Biochemist: The starting design is a 65-residue minibinder against cellulose synthase.

Target: MSKQKLTILQVVPRGGISKRTNQPWEIHTAQCVLEQETSEGKQILVGTINLPNALKDSAPGDYLAEFALQQSMEGKLEPRIVSLVPFGRPTAKPAANANA

Starting design: QSRAEIMREFRKYMKRFRELLKKRKREGASKEIDKKLKEAAEDLFAVDADYLSSSEINEPLKFVQ

Computed backbone of the complex, before any changes:
Amino acid sequence: MSKQKLTILQVVPRGGISKRTNQPWEIHTAQCVLEQETSEGKQILVGTINLPNALKDSAPGDYLAEFALQQSMEGKLEPRIVSLVPFGRPTAKPAANANA
Amino acid sequence: QSRAEIMREFRKYMKRFRELLKKRKREGASKEIDKKLKEAAEDLFAVDADYLSSSEINEPLKFVQ
């Protein structure tokens, strides 16, 4: 699976409690812009994707996303985000002589 | 809880949700059927949402909230 530029605009959490178990559940839907290269050039796709729980705390921003196909409970192969790496953003300005 | 038990519970609640959704399409929306759809969706999501695909999440998610 190739890595692609994904901009997260917002993560919308939803949650509730199962009547069966009294356990809470949470689902985190990311509102996204995905950039893809095609034979006719760059294409921008806008949509949503559900984040796995390991990525639920992802901040809005630009990412290099990796996707893998995952088998659903019903046997379909569907894409799932497996990693998000912040895209090229500096973590801090270089300090002049921080140790000088 | 074993993976086989998780799969059995998922299939049970997904089947229930789909039966209710067919009933809703046939008879029209009502507070009673929409409440039952919400309950089935919440039972499904509590199984373990990380094992669900978007096609398994997005329709039931419309009935929660």

How does it sit?

Structural biologist: All the structures and outcomes we discuss are predicted by a model, not measured. Three helices meet the target's strands and loops. Helix 1 lies against the target's Met73 and forms salt bridges with its Arg20 and Glu74. Helix 2 covers the target's Ile17, Trp25 and Ile27, while helix 3 hydrogen-bonds to its Asn50, Ser72 and Glu78.

Biochemist: What happens with threonine in place of Ser53 and glutamate in place of Ser54?

Structural biologist: The modelled interaction gets much weaker, so the starting design remains the parent sequence. Ser53, in the loop before helix 3, hydrogen-bonds to the target's Glu78, while Ser54 only grazes the target. The mutant has no reliable pose, so contacts cannot show what goes amiss.

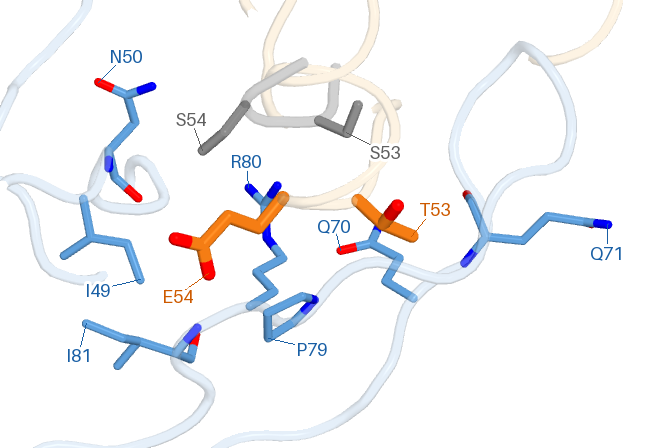
Threonine and glutamate in place of Ser53 and Ser54, overlaid on the parent pose near target Asn50, Gln70 and Arg80, with old side chains gray, new ones orange and target residues blue. Here and below, any dashes link polar atoms that lie close in one sampled model; only those that persist from model to model count as bonds in the text.

Biochemist: And glutamate in place of Arg16, with threonine in place of Ser53?

Structural biologist: The modelled interaction gets stronger, and this mutant becomes the parent sequence. On helix 1, Arg16 has no lasting partner, whereas Glu16 forms a salt bridge with the target's Arg20, as the binder's Asp43 now does too. Thr53 keeps the hydrogen bond to the target's Glu78 and, one methyl group larger, also meets its Gln70. A few contacts elsewhere drop away, and either edit could account for the gain.

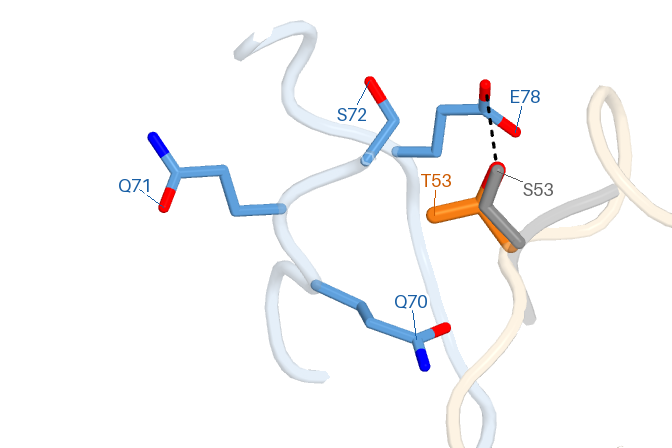
Threonine in place of Ser53, beside target Gln70, Ser72 and Glu78.

Biochemist: What about tyrosine in place of both Glu42 and Glu56?

Structural biologist: That makes the modelled interaction far weaker, and neither edit is kept. In the parent sequence, Glu42 on helix 2 rests against the target's Trp25, and Glu56 on helix 3 against its Ser72 and Met73. Bulky rings may crowd either site, but there is no dependable pose to confirm it.

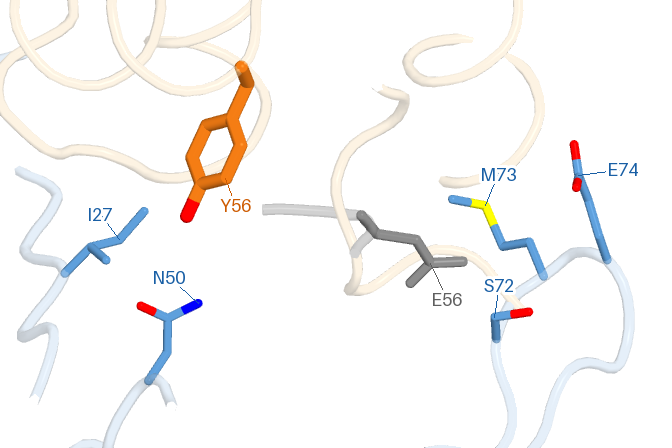
Tyrosine in place of Glu56, overlaid on the parent pose near target Ser72, Met73 and Glu74.

Biochemist: Aspartate in place of Glu16, and histidine in place of Leu52?

Structural biologist: The modelled interaction is much weaker, so the parent sequence stands. Glu16 pairs with the target's Arg20, and the backbone of loop residue Leu52 hydrogen-bonds to its Gln70. A shorter acid might reach less well, or histidine might disturb the loop, but the mutant cannot be placed with confidence.

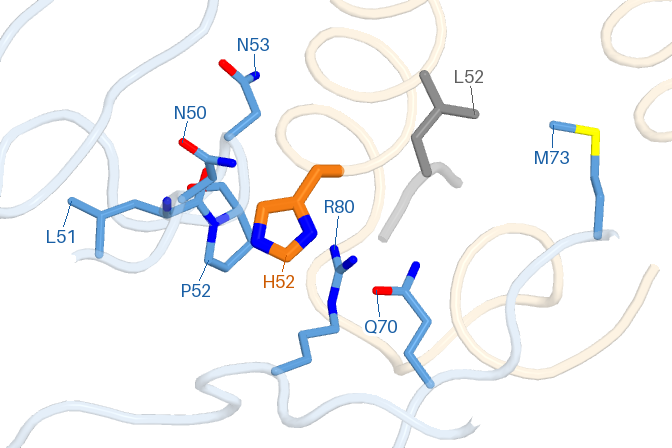
Histidine in place of Leu52, overlaid on the parent pose near target Asn50, Asn53 and Gln70.

Biochemist: How does tryptophan in place of Lys12 fare?

Structural biologist: The modelled interaction stays about the same, and the edit is not kept. Lys12, on helix 1, puts a positive charge near the target's Arg20. Tryptophan removes that charge but only brushes the arginine, which suggests that the repulsion costs little.

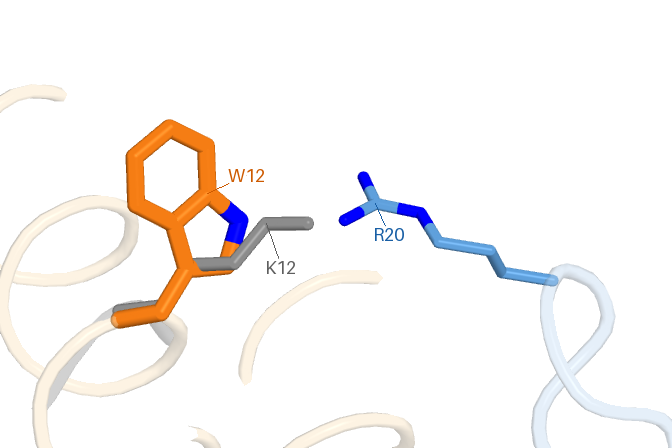
Tryptophan in place of Lys12, near target Arg20.

Biochemist: What does glutamate in place of Ser54 do as a single edit?

Structural biologist: It makes the modelled interaction stronger and joins the parent sequence. At the start of helix 3, both residues hydrogen-bond through their backbone to the target's Glu78. Glutamate also lies against the target's Ile49 and Asn50, and hydrogen-bonds to that asparagine's backbone and side chain, which probably explains the gain.

This mutant differs from the first only in having Glu16 instead of Arg16. How Thr53 and Glu54 fare together therefore appears to depend on position 16.

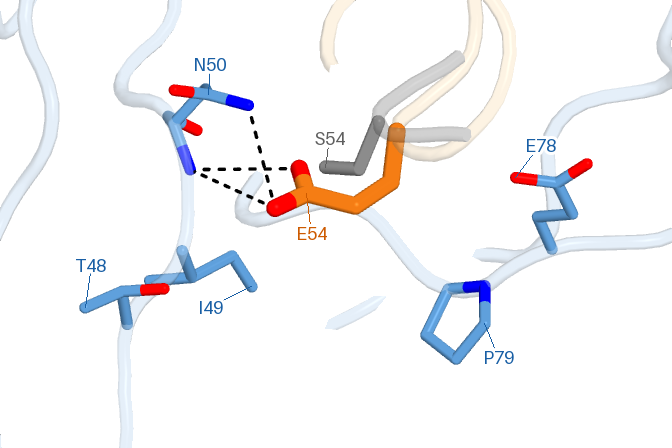
Glutamate in place of Ser54, beside target Ile49, Asn50 and Glu78.

Biochemist: And phenylalanine in place of Val64?

Structural biologist: There is little change in the modelled interaction, so valine stays. Both residues reach from the binder's tail to the target's Trp25, and the larger ring finds no additional partner.

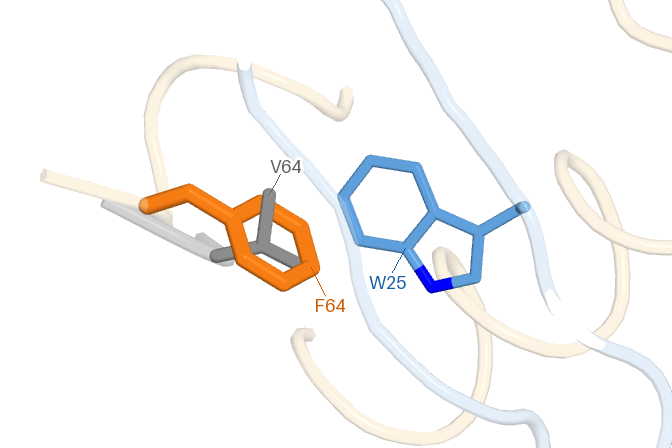
Phenylalanine in place of Val64, beside target Trp25.

Biochemist: What about histidine in place of Leu61?

Structural biologist: The modelled interaction becomes far weaker, and leucine is retained. Leu61, on helix 3, nestles against the target's Arg14 and Ile27, whereas histidine holds no consistent contact. Other contacts rearrange too, with the binder's Phe10 leaving the target's Met73 and Ile57 leaving the target's Asn50. A polar ring seems a poor substitute for leucine on this hydrophobic patch.

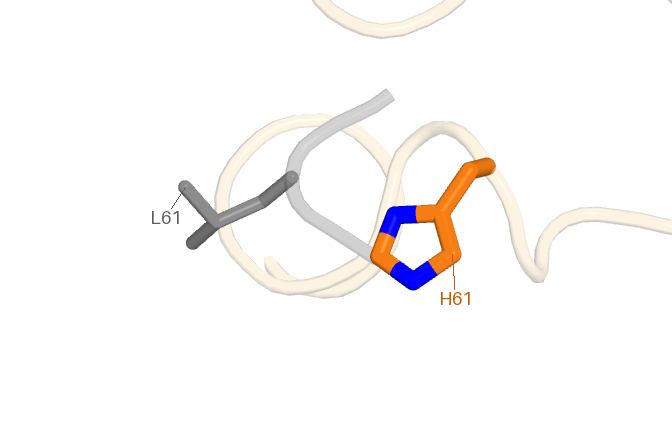
Histidine in place of Leu61, with the parent binder overlaid on the mutant's pose and no target residue near enough to draw.

Biochemist: Arginine in place of Glu42, together with serine in place of Asn58?

Structural biologist: This mutant has a much weaker modelled interaction and is set aside. Glu42 lies against the target's Trp25, and Asn58 on helix 3 hydrogen-bonds to its Asn50. Arginine adds length and reverses the charge, while serine may be too short for that bond. Without a trustworthy pose, both explanations are conjecture.

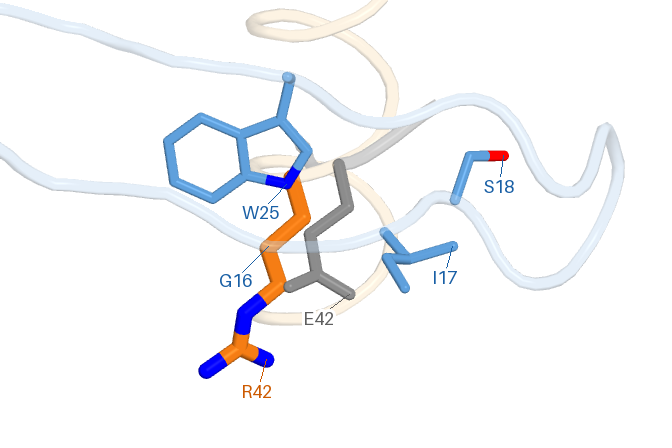
Arginine in place of Glu42, overlaid on the parent pose near target Ile17, Ser18 and Trp25.

Biochemist: How about tyrosine in place of Lys12 and asparagine in place of Gln65?

Structural biologist: The modelled interaction is essentially unchanged, and neither edit carries forward. Tyr12 removes the charge near the target's Arg20 but hardly engages it, and the binder's Asp43 stops resting against that arginine. At the end of the binder, either amide only skims the target's Arg14.

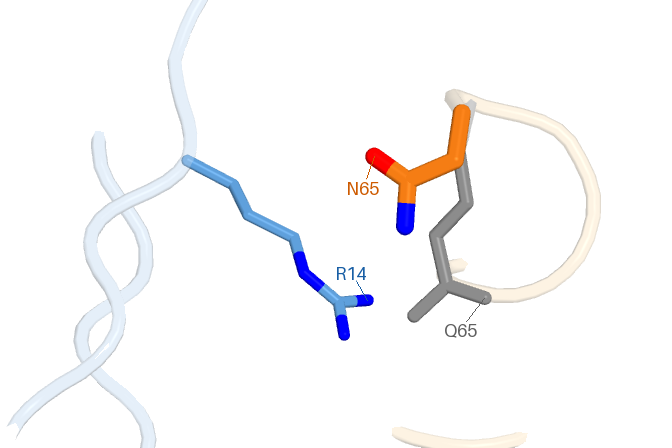
Asparagine in place of Gln65, near target Arg14.

Biochemist: What happens with phenylalanine in place of Glu42?

Structural biologist: The modelled interaction gets far weaker, so the parent sequence holds. Glutamate fits against the target's Trp25, but with phenylalanine no convincing pose emerges. This time position 42 changes alone, so added bulk, loss of the acid or both are the likely cause. That also fits the tyrosine and arginine mutants.

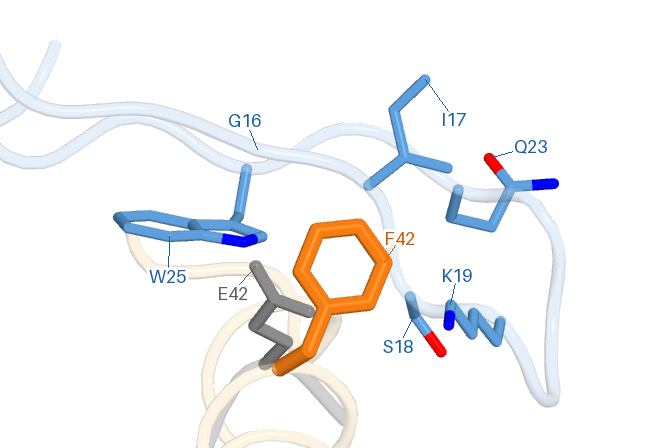
Phenylalanine in place of Glu42, overlaid on the parent pose near target Ile17, Lys19 and Trp25.

Biochemist: And asparagine in place of Arg18?

Structural biologist: The result is a much weaker modelled interaction, and arginine stays. Arg18, on helix 1, forms a salt bridge with the target's Glu74. The short, neutral asparagine finds no stable partner and the binder shifts, suggesting that the charge pair helps hold it in position.

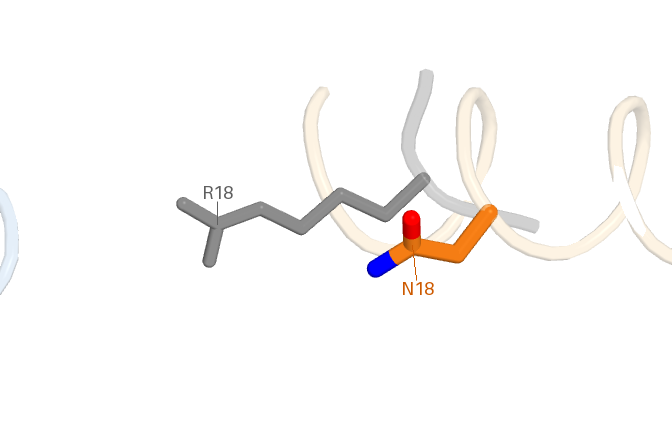
Asparagine in place of Arg18, with the parent binder overlaid on the mutant's pose and no target residue near enough to draw.

Biochemist: What about isoleucine in place of Phe10 and aspartate in place of Glu42?

Structural biologist: The modelled interaction grows stronger, and both edits enter the parent sequence. Ile10, on helix 1, keeps phenylalanine's contact with the target's Met73. Where Glu42 leans on the target's Trp25, Asp42 hydrogen-bonds to it and touches the target's Ile17. The binder's Ala46 and Ala49 now meet the target's Trp25 and Ile27 respectively, although Tyr51 loses a backbone hydrogen bond to the target's Gln70. The shorter acid may let helix 2 settle closer, but the effects of the two edits cannot be separated.

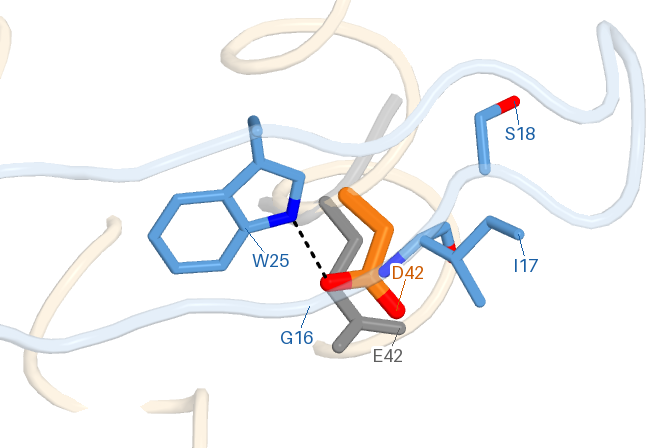
Aspartate in place of Glu42, beside target Ile17, Ser18 and Trp25.

Biochemist: Isoleucine in place of Val64?

Structural biologist: The modelled interaction holds about level, and valine remains. Both branched side chains rest on the target's Trp25, so valine apparently supplies enough hydrophobic surface already.

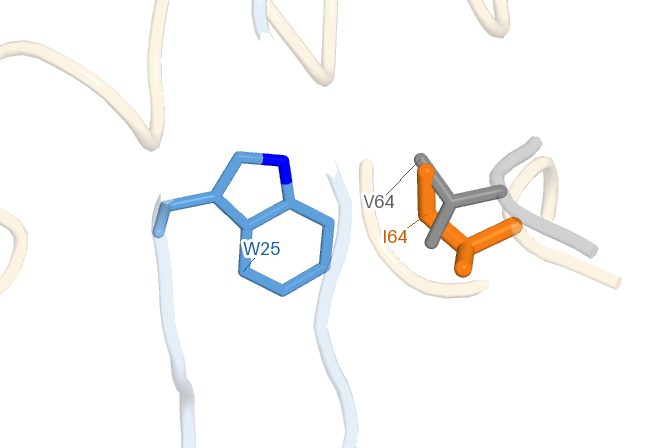
Isoleucine in place of Val64, beside target Trp25.

Biochemist: What does histidine in place of Asp48 do?

Structural biologist: It leaves the modelled interaction much as it is, and is not adopted. Asp48, in the loop after helix 2, only just reaches the target's Asn53, and histidine makes no persistent contact. There seems to be little to lose here.

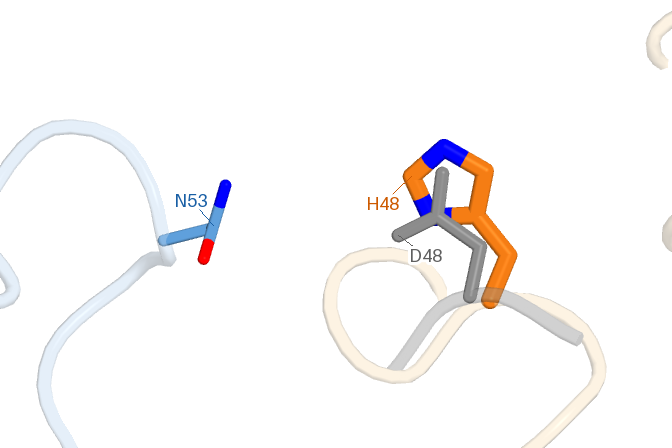
Histidine in place of Asp48, near target Asn53.

Biochemist: And aspartate in place of Glu54?

Structural biologist: The modelled interaction is about as strong as before, so glutamate stays. Aspartate keeps the same contacts with the target's Ile49, Asn50 and Glu78, including the hydrogen bonds. The carboxylate appears to matter more than the length of the side chain.

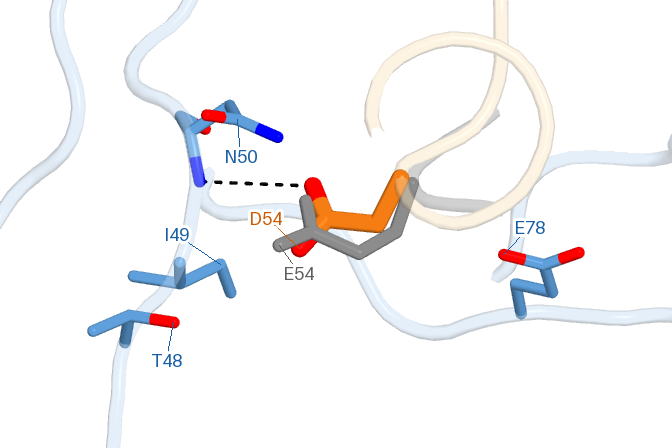
Aspartate in place of Glu54, beside target Ile49, Asn50 and Glu78.

Biochemist: Which design comes out best overall?

Structural biologist: The one carrying Ile10, Glu16, Asp42, Thr53 and Glu54. Its modelled interaction is far stronger than the starting design's, and its interface is predicted with confidence.

Its sequence is: QSRAEIMREIRKYMKEFRELLKKRKREGASKEIDKKLKEAADDLFAVDADYLTESEINEPLKFVQ

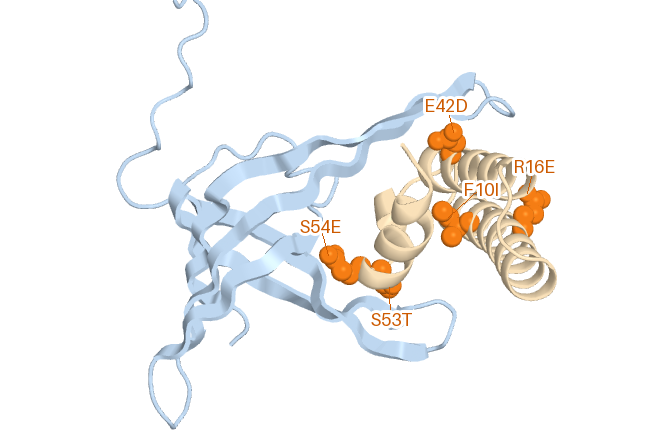
The whole final complex, with the target pale blue, the binder pale orange and the side chains that differ from the start as orange spheres.

Biochemist: So what does this target want from a binder?

Structural biologist: The predictions favor complementary charges on helix 1, with Glu16 facing the target's Arg20 and Arg18 facing its Glu74. They favor an acid of either length at binder position 54 for the target's Asn50, and a small hydroxyl side chain at 53 for its Glu78, though Thr53 and Glu54 do well together only alongside Glu16. Binder position 42 suits an acid beside the target's Trp25, with aspartate in the best design.

Hydrophobic contacts complete the predicted interface: Leu61 against the target's Arg14, Trp25 and Ile27, and a nonpolar residue at position 10 against its Met73. The edits at binder positions 12, 48, 64 and 65 make little difference. The predictions argue against an aromatic ring at 42, histidine at 61 and a short, neutral residue at 18. Arginine at 42, aspartate at 16, histidine at 52, tyrosine at 56 and serine at 58 are also suspect, though each appears only with another edit.